Biochemist: The target is an MIT domain-containing protein from the Saprolegniaceae, possibly just one domain of it. Its site is a helical surface, and the binder is a nanobody, numbered sequentially along its chain.

Target: MNYGEAMTLVETAVAAEERGQYERAAQEYFMAASALQSAVQSESSPKIQQLLVVKAQQVEQWATNLFAWLAEGQPGAPPLRM

Starting nanobody: QVQLQESGGGLVQAGGSLRLSCTASGRTSRVQTMGWFRQAPGKDREFVAAIHMYFDKTDNAGSVKGRFTISRDNAKNTVYLQMNSLKPEDTAVYYCAAKRNFFGNSPEDYDYWGQGTQVTVSS

Structural biologist: The site mixes hydrophobic residues, such as Phe30 and Phe67, with polar ones, including Glu60, Thr64 and Glu72. However plausible, all structures and binding effects here are predictions, not measurements. Each trial edits the incumbent, the best design so far.

Biochemist: The first trial combines R30H, Q32R and F55Y. In CDR1, Arg30 hydrogen-bonds to target Asn65 and forms a salt bridge with Glu72, while Gln32 touches target Thr64. Phe55 in CDR2 lies against target Gln27, Phe30 and Met31. Is binding tighter or looser?

Structural biologist: Looser, in the prediction, and no reliable pose emerges. Histidine probably cannot maintain the salt bridge, but any of the replacements could be responsible.

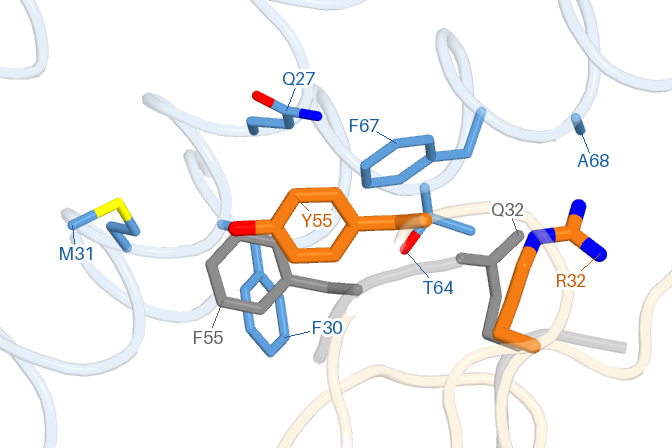
F55Y and Q32R near target Phe30, Met31 and Thr64, with old side chains gray, new ones orange and target residues blue. Each close-up shows one of several predicted models, with close polar atoms joined by dashes; the text follows the consensus of the predictions, so the two can differ.

Biochemist: Next are K57I and F102H. Lys57 in CDR2 touches target Phe30. Phe102 in CDR3 contacts target Phe30, Glu60, Ala63 and Phe67, and its backbone hydrogen-bonds to Glu60. Is this an upgrade?

Structural biologist: No, a predicted downgrade, with the placement uncertain. Histidine may be too polar for those aromatic neighbours, though K57I could also contribute.

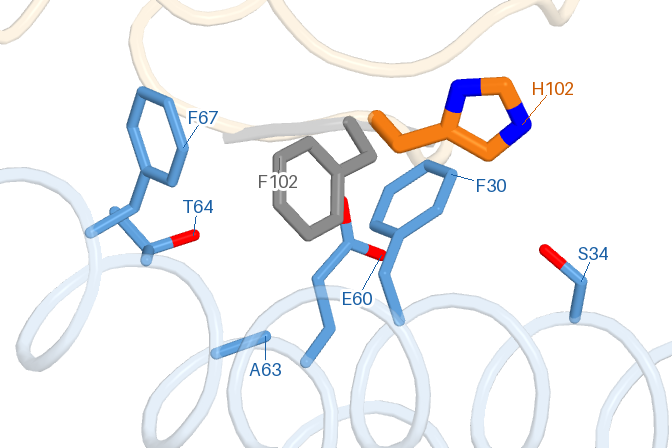
F102H beside target Phe30, Glu60 and Phe67.

Biochemist: Take F103Y alone. This CDR3 ring rests on target Ala33, Ser34, Gln37 and Glu60. Is affinity gained or lost?

Structural biologist: It is predicted to be lost, and the pose becomes doubtful. Only a hydroxyl is added, so I infer that the spot lacks room or a partner for it.

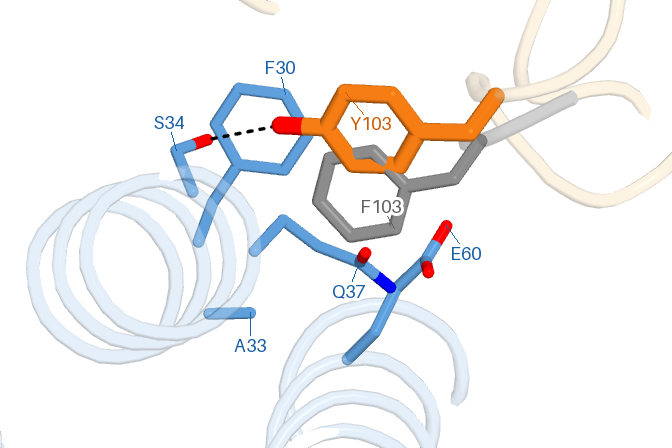
F103Y among target Ala33, Ser34, Gln37 and Glu60.

Biochemist: Evaluate Y54F, F102K and F103I. Tyr54 in CDR2 leans on target Phe67 and Ala71, and both CDR3 rings meet target Glu60.

Structural biologist: Computed affinity decreases, without a dependable pose. Removing both CDR3 rings probably costs packing, and the effect of Y54F cannot be separated out.

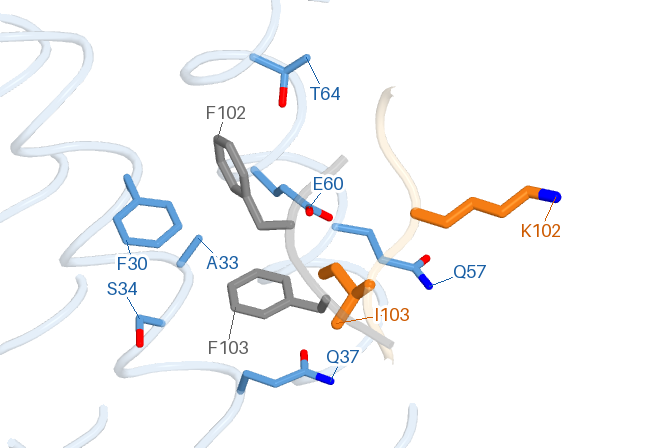
F103I and F102K overlaid on the incumbent's pose, near target Phe30, Gln37 and Glu60.

Biochemist: F102W enlarges the ring that touches target Phe30 and Phe67. Is the binder worse for it?

Structural biologist: Yes, it is modelled as worse and finds no convincing placement. Being aromatic is apparently not enough, and the indole may be the wrong size or shape.

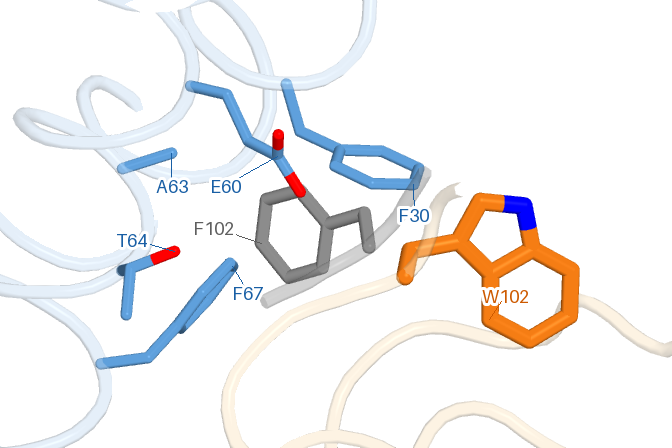
F102W near target Phe30, Ala63 and Phe67.

Biochemist: R30P and K57G replace the arginine paired with target Glu72 and the lysine against target Phe30. Is this a gain-of-binding variant?

Structural biologist: No, it is expected to lose binding, and its pose is unresolved. Both long side chains go, and proline and glycine may also alter the loops. The starting design remains the incumbent.

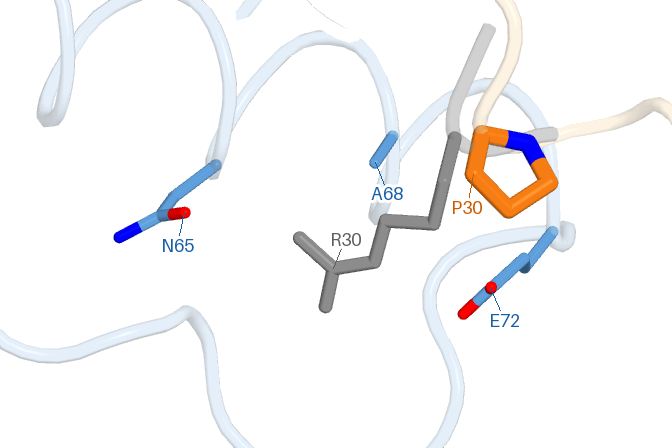
R30P near target Asn65, Ala68 and Glu72.

Biochemist: Now Q32G, F55V and N101G. Gln32 touches target Thr64, Phe55 covers target Gln27, Phe30 and Met31, and Asn101 in CDR3 only grazes target Glu60 and Thr64. Tighter or looser?

Structural biologist: Much tighter, by prediction, and this becomes the incumbent. Val55 sits against target Phe30 and Phe67, Gly32 has no persistent contact, and Gly101 still just brushes the surface. Less bulk may let the loops settle closer, though no single replacement can take the credit.

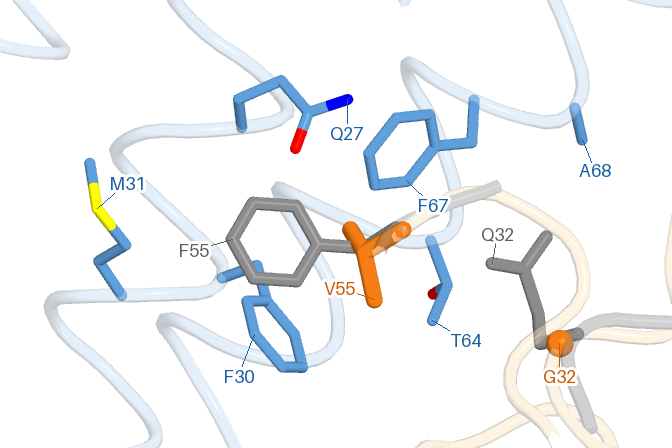
F55V and Q32G near target Phe30, Thr64 and Phe67.

Biochemist: What about F102M with F103D? Both rings now touch target Phe30, and both backbones hydrogen-bond to target Glu60. An upgrade?

Structural biologist: No, a large predicted downgrade, with no trustworthy pose. The aromatic packing goes, and aspartate would probably put a negative charge beside target Glu60.

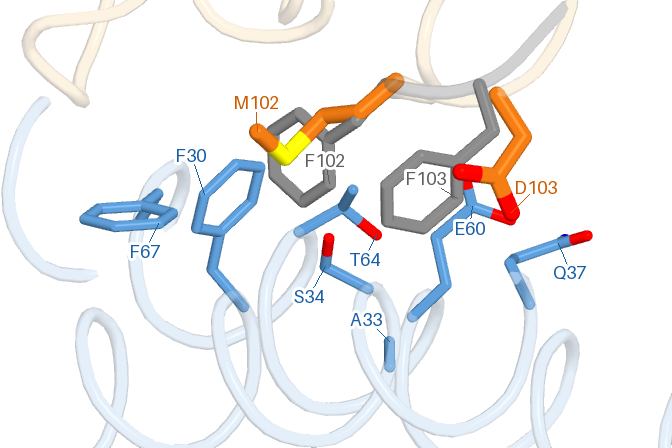
F102M and F103D overlaid on the incumbent's pose, near target Phe30, Gln37 and Glu60.

Biochemist: V55A trims the valine against target Phe30 and Phe67, and F103K replaces the ring beside target Gln37 and Glu60. Does the pair gain or lose affinity?

Structural biologist: It loses a great deal in the prediction, and the placement is unclear. I suspect Lys103, since a possible attraction to target Glu60 need not repay the loss of a ring's packing.

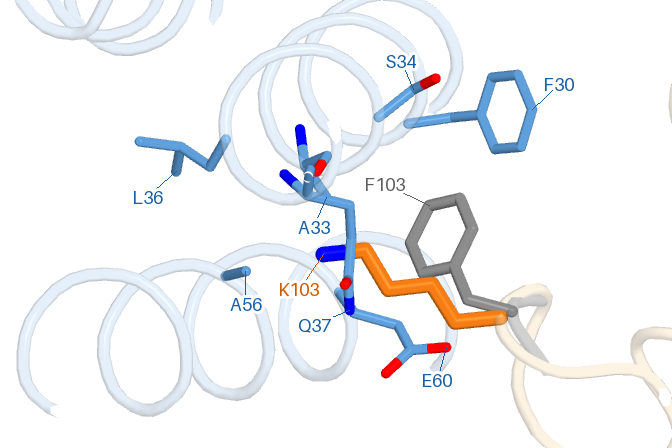
F103K overlaid on the incumbent's pose, near target Ala33, Gln37 and Glu60.

Biochemist: Evaluate Y54M with V55N. Tyr54 contacts target Phe67 and Ala71, and its backbone now bonds to target Gln27. Val55 meets target Phe30 and Phe67.

Structural biologist: Predicted affinity decreases sharply, leaving no credible pose. Losing a ring and bringing a polar amide to this hydrophobic patch could each be costly.

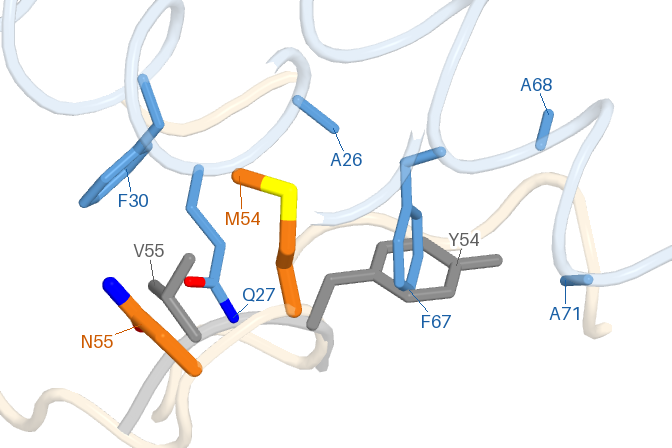
Y54M and V55N near target Gln27, Phe30, Phe67 and Ala71.

Biochemist: G101N restores asparagine where glycine scarcely reaches target Glu60 and Thr64. Is the binder worse?

Structural biologist: No, it is predicted to bind better and becomes the incumbent. Asn101 now packs against target Glu60 and hydrogen-bonds to Gln61 and Thr64, which probably explains the gain. The binder's His52 picks up target Phe67 and its Arg100 picks up Thr64, while Phe102 gives up packing on target Glu60, Ala63 and Thr64. The earlier large gain therefore seems to come from Q32G, F55V or both.

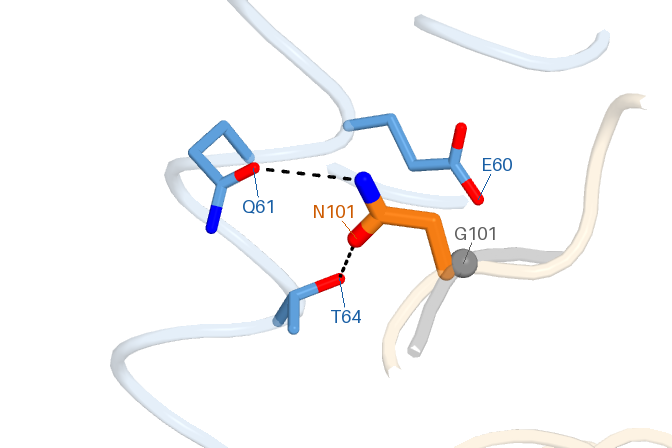
G101N beside target Glu60, Gln61 and Thr64.

Biochemist: Consider F102Y with F103M. Both rings touch target Phe30, Phe103 also reaches target Ser34 and Gln37, and both backbones bond to target Glu60. Is this a gain-of-binding variant?

Structural biologist: No, the computed loss is large. Tyr102 keeps its predecessor's contacts, and the binder's Ser29 gains target Ala71. Met103 touches target Ala33, Gln37 and Glu60 but loses Phe30, Ser34 and the backbone bond. That points toward position 103, without clearing the tyrosine.

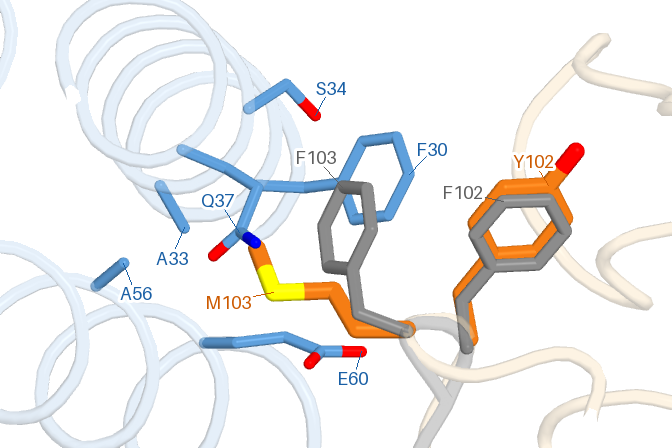
F103M and F102Y near target Phe30, Ser34, Gln37 and Glu60.

Biochemist: Next come S29T and V55A. Ser29 in CDR1 touches and hydrogen-bonds to target Glu72, and Val55 contacts target Phe30 and Phe67. Tighter or looser?

Structural biologist: Tighter, as modelled, so both carry forward into the new incumbent. Thr29 lacks the hydrogen bond but packs against target Ala71 and Glu72, and Ala55 keeps only target Phe30. The binder's Tyr54 regains its backbone bond to target Gln27, while Arg100 loses its packing on Thr64. The added methyl or a closer CDR2 fit might explain the gain. Alanine is evidently tolerated at 55, which strengthens the earlier suspicion of F103K.

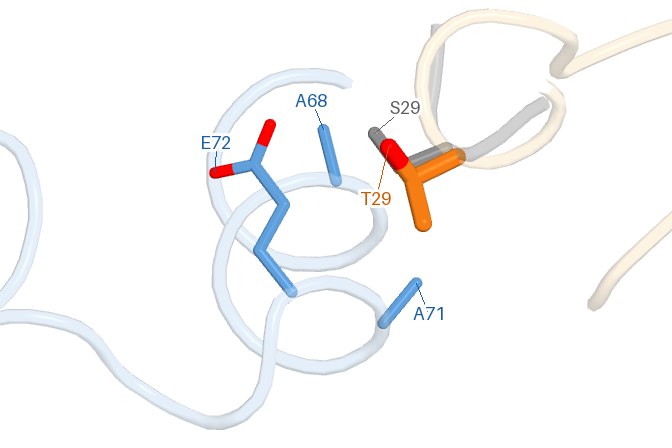
S29T beside target Ala68, Ala71 and Glu72.

Biochemist: Y54A removes the ring on target Phe67 and Ala71, and F103Y adds a hydroxyl to the ring by target Ser34 and Gln37. Is that an upgrade?

Structural biologist: No, a steep predicted downgrade, with no settled pose. F103Y is already unfavorable alone in the starting design, so the cost of Y54A remains unknown.

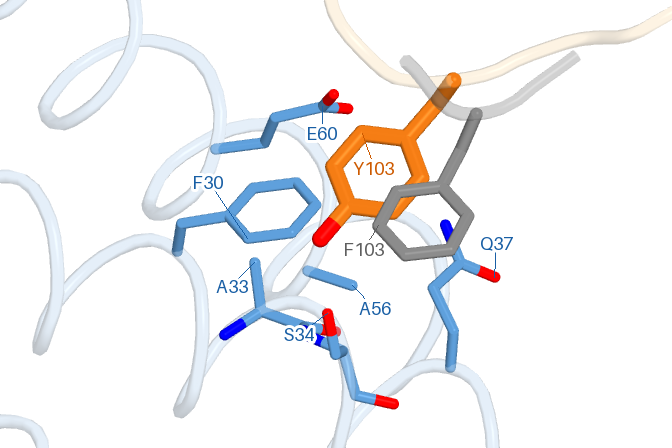
F103Y overlaid on the incumbent's pose, near target Ser34, Gln37 and Glu60.

Biochemist: Y54E and F102N replace the rings on target Phe67 and Phe30, respectively. Is affinity gained or lost?

Structural biologist: Much is lost, according to the prediction, and the pose is unreliable. A carboxylate and an amide are probably poor covers for aromatic surface.

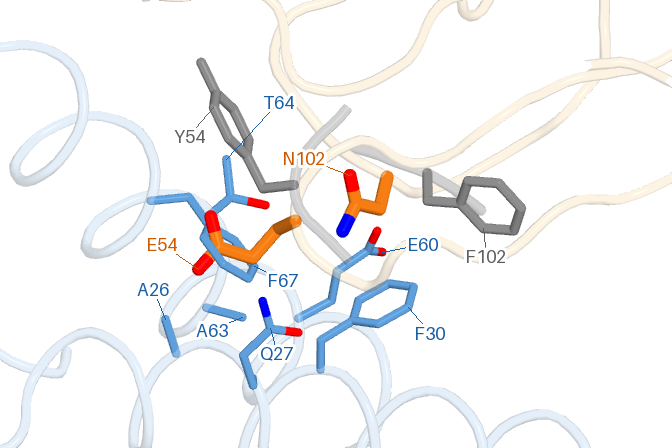
Y54E and F102N overlaid on the incumbent's pose, near target Phe30, Glu60 and Phe67.

Biochemist: Evaluate Y54G, A55F and R100F. Tyr54 lies on target Phe67 and Ala71, Ala55 touches target Phe30, and Arg100 in CDR3 skims target Thr64, Asn65 and Ala68.

Structural biologist: Expected affinity falls a long way, with no clear placement. A ring at 55 may not substitute for the one at 54, though R100F complicates that reading.

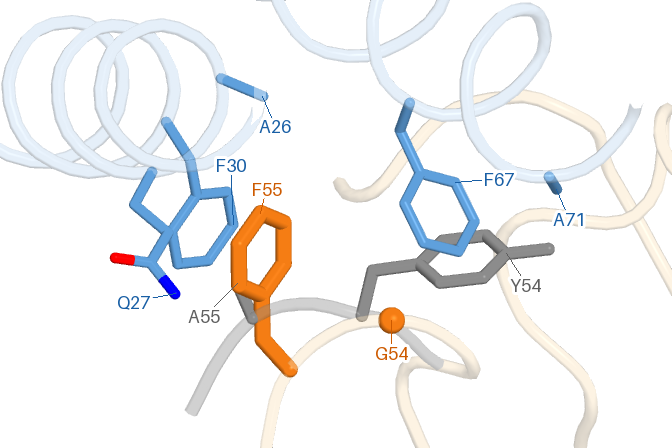
A55F and Y54G near target Gln27, Phe30 and Phe67.

Biochemist: Take A55V with N101G. Ala55 touches target Phe30, and Asn101 hydrogen-bonds to target Gln61 and Thr64. Is this a worse binder?

Structural biologist: Yes, far worse in the prediction. Val55 reaches target Phe67 again as the binder's His52 loses it. Arg30 recovers target Ala68 and the Glu72 salt bridge, and Phe102 regains packing on target Glu60. Gly101, however, loses the hydrogen bonds. That is the likeliest cause, given the benefit of G101N alone, though valine may contribute.

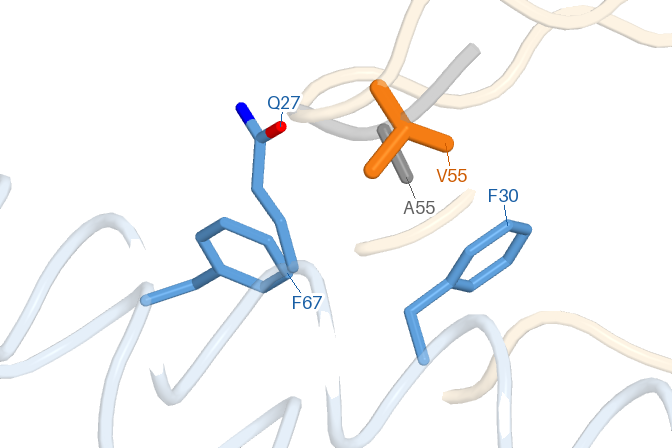
A55V near target Gln27, Phe30 and Phe67.

Biochemist: Which design is best overall, and what does this target want?

Structural biologist: The best carries S29T, Q32G and F55A. It is predicted to bind far better than the start, with a confidently modelled interface.

Final nanobody: QVQLQESGGGLVQAGGSLRLSCTASGRTTRVGTMGWFRQAPGKDREFVAAIHMYADKTDNAGSVKGRFTISRDNAKNTVYLQMNSLKPEDTAVYYCAAKRNFFGNSPEDYDYWGQGTQVTVSS

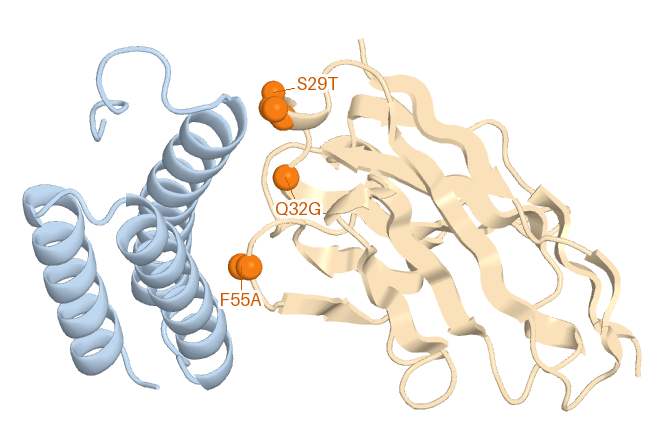
The whole final complex, with the target pale blue, the binder pale orange and side chains that differ from the start as orange spheres.

Structural biologist: The predictions favor covering target Phe30 and Phe67 with CDR2, using His52, Tyr54, Lys57 and a small nonpolar residue at 55. In CDR3 they favor phenylalanine at both 102 and 103, packed against target Phe30 with their backbones bonded to Glu60, and Asn101 bonding to target Gln61 and Thr64. Thr29 and Gly32 accompany improvements in CDR1, though neither is tested alone.

They argue against replacing either CDR3 phenylalanine, even with another aromatic, and against stripping the amide from 101 once it is engaged. Every variant that changes Tyr54 also fares worse, always alongside other replacements, so the case for keeping it is less direct.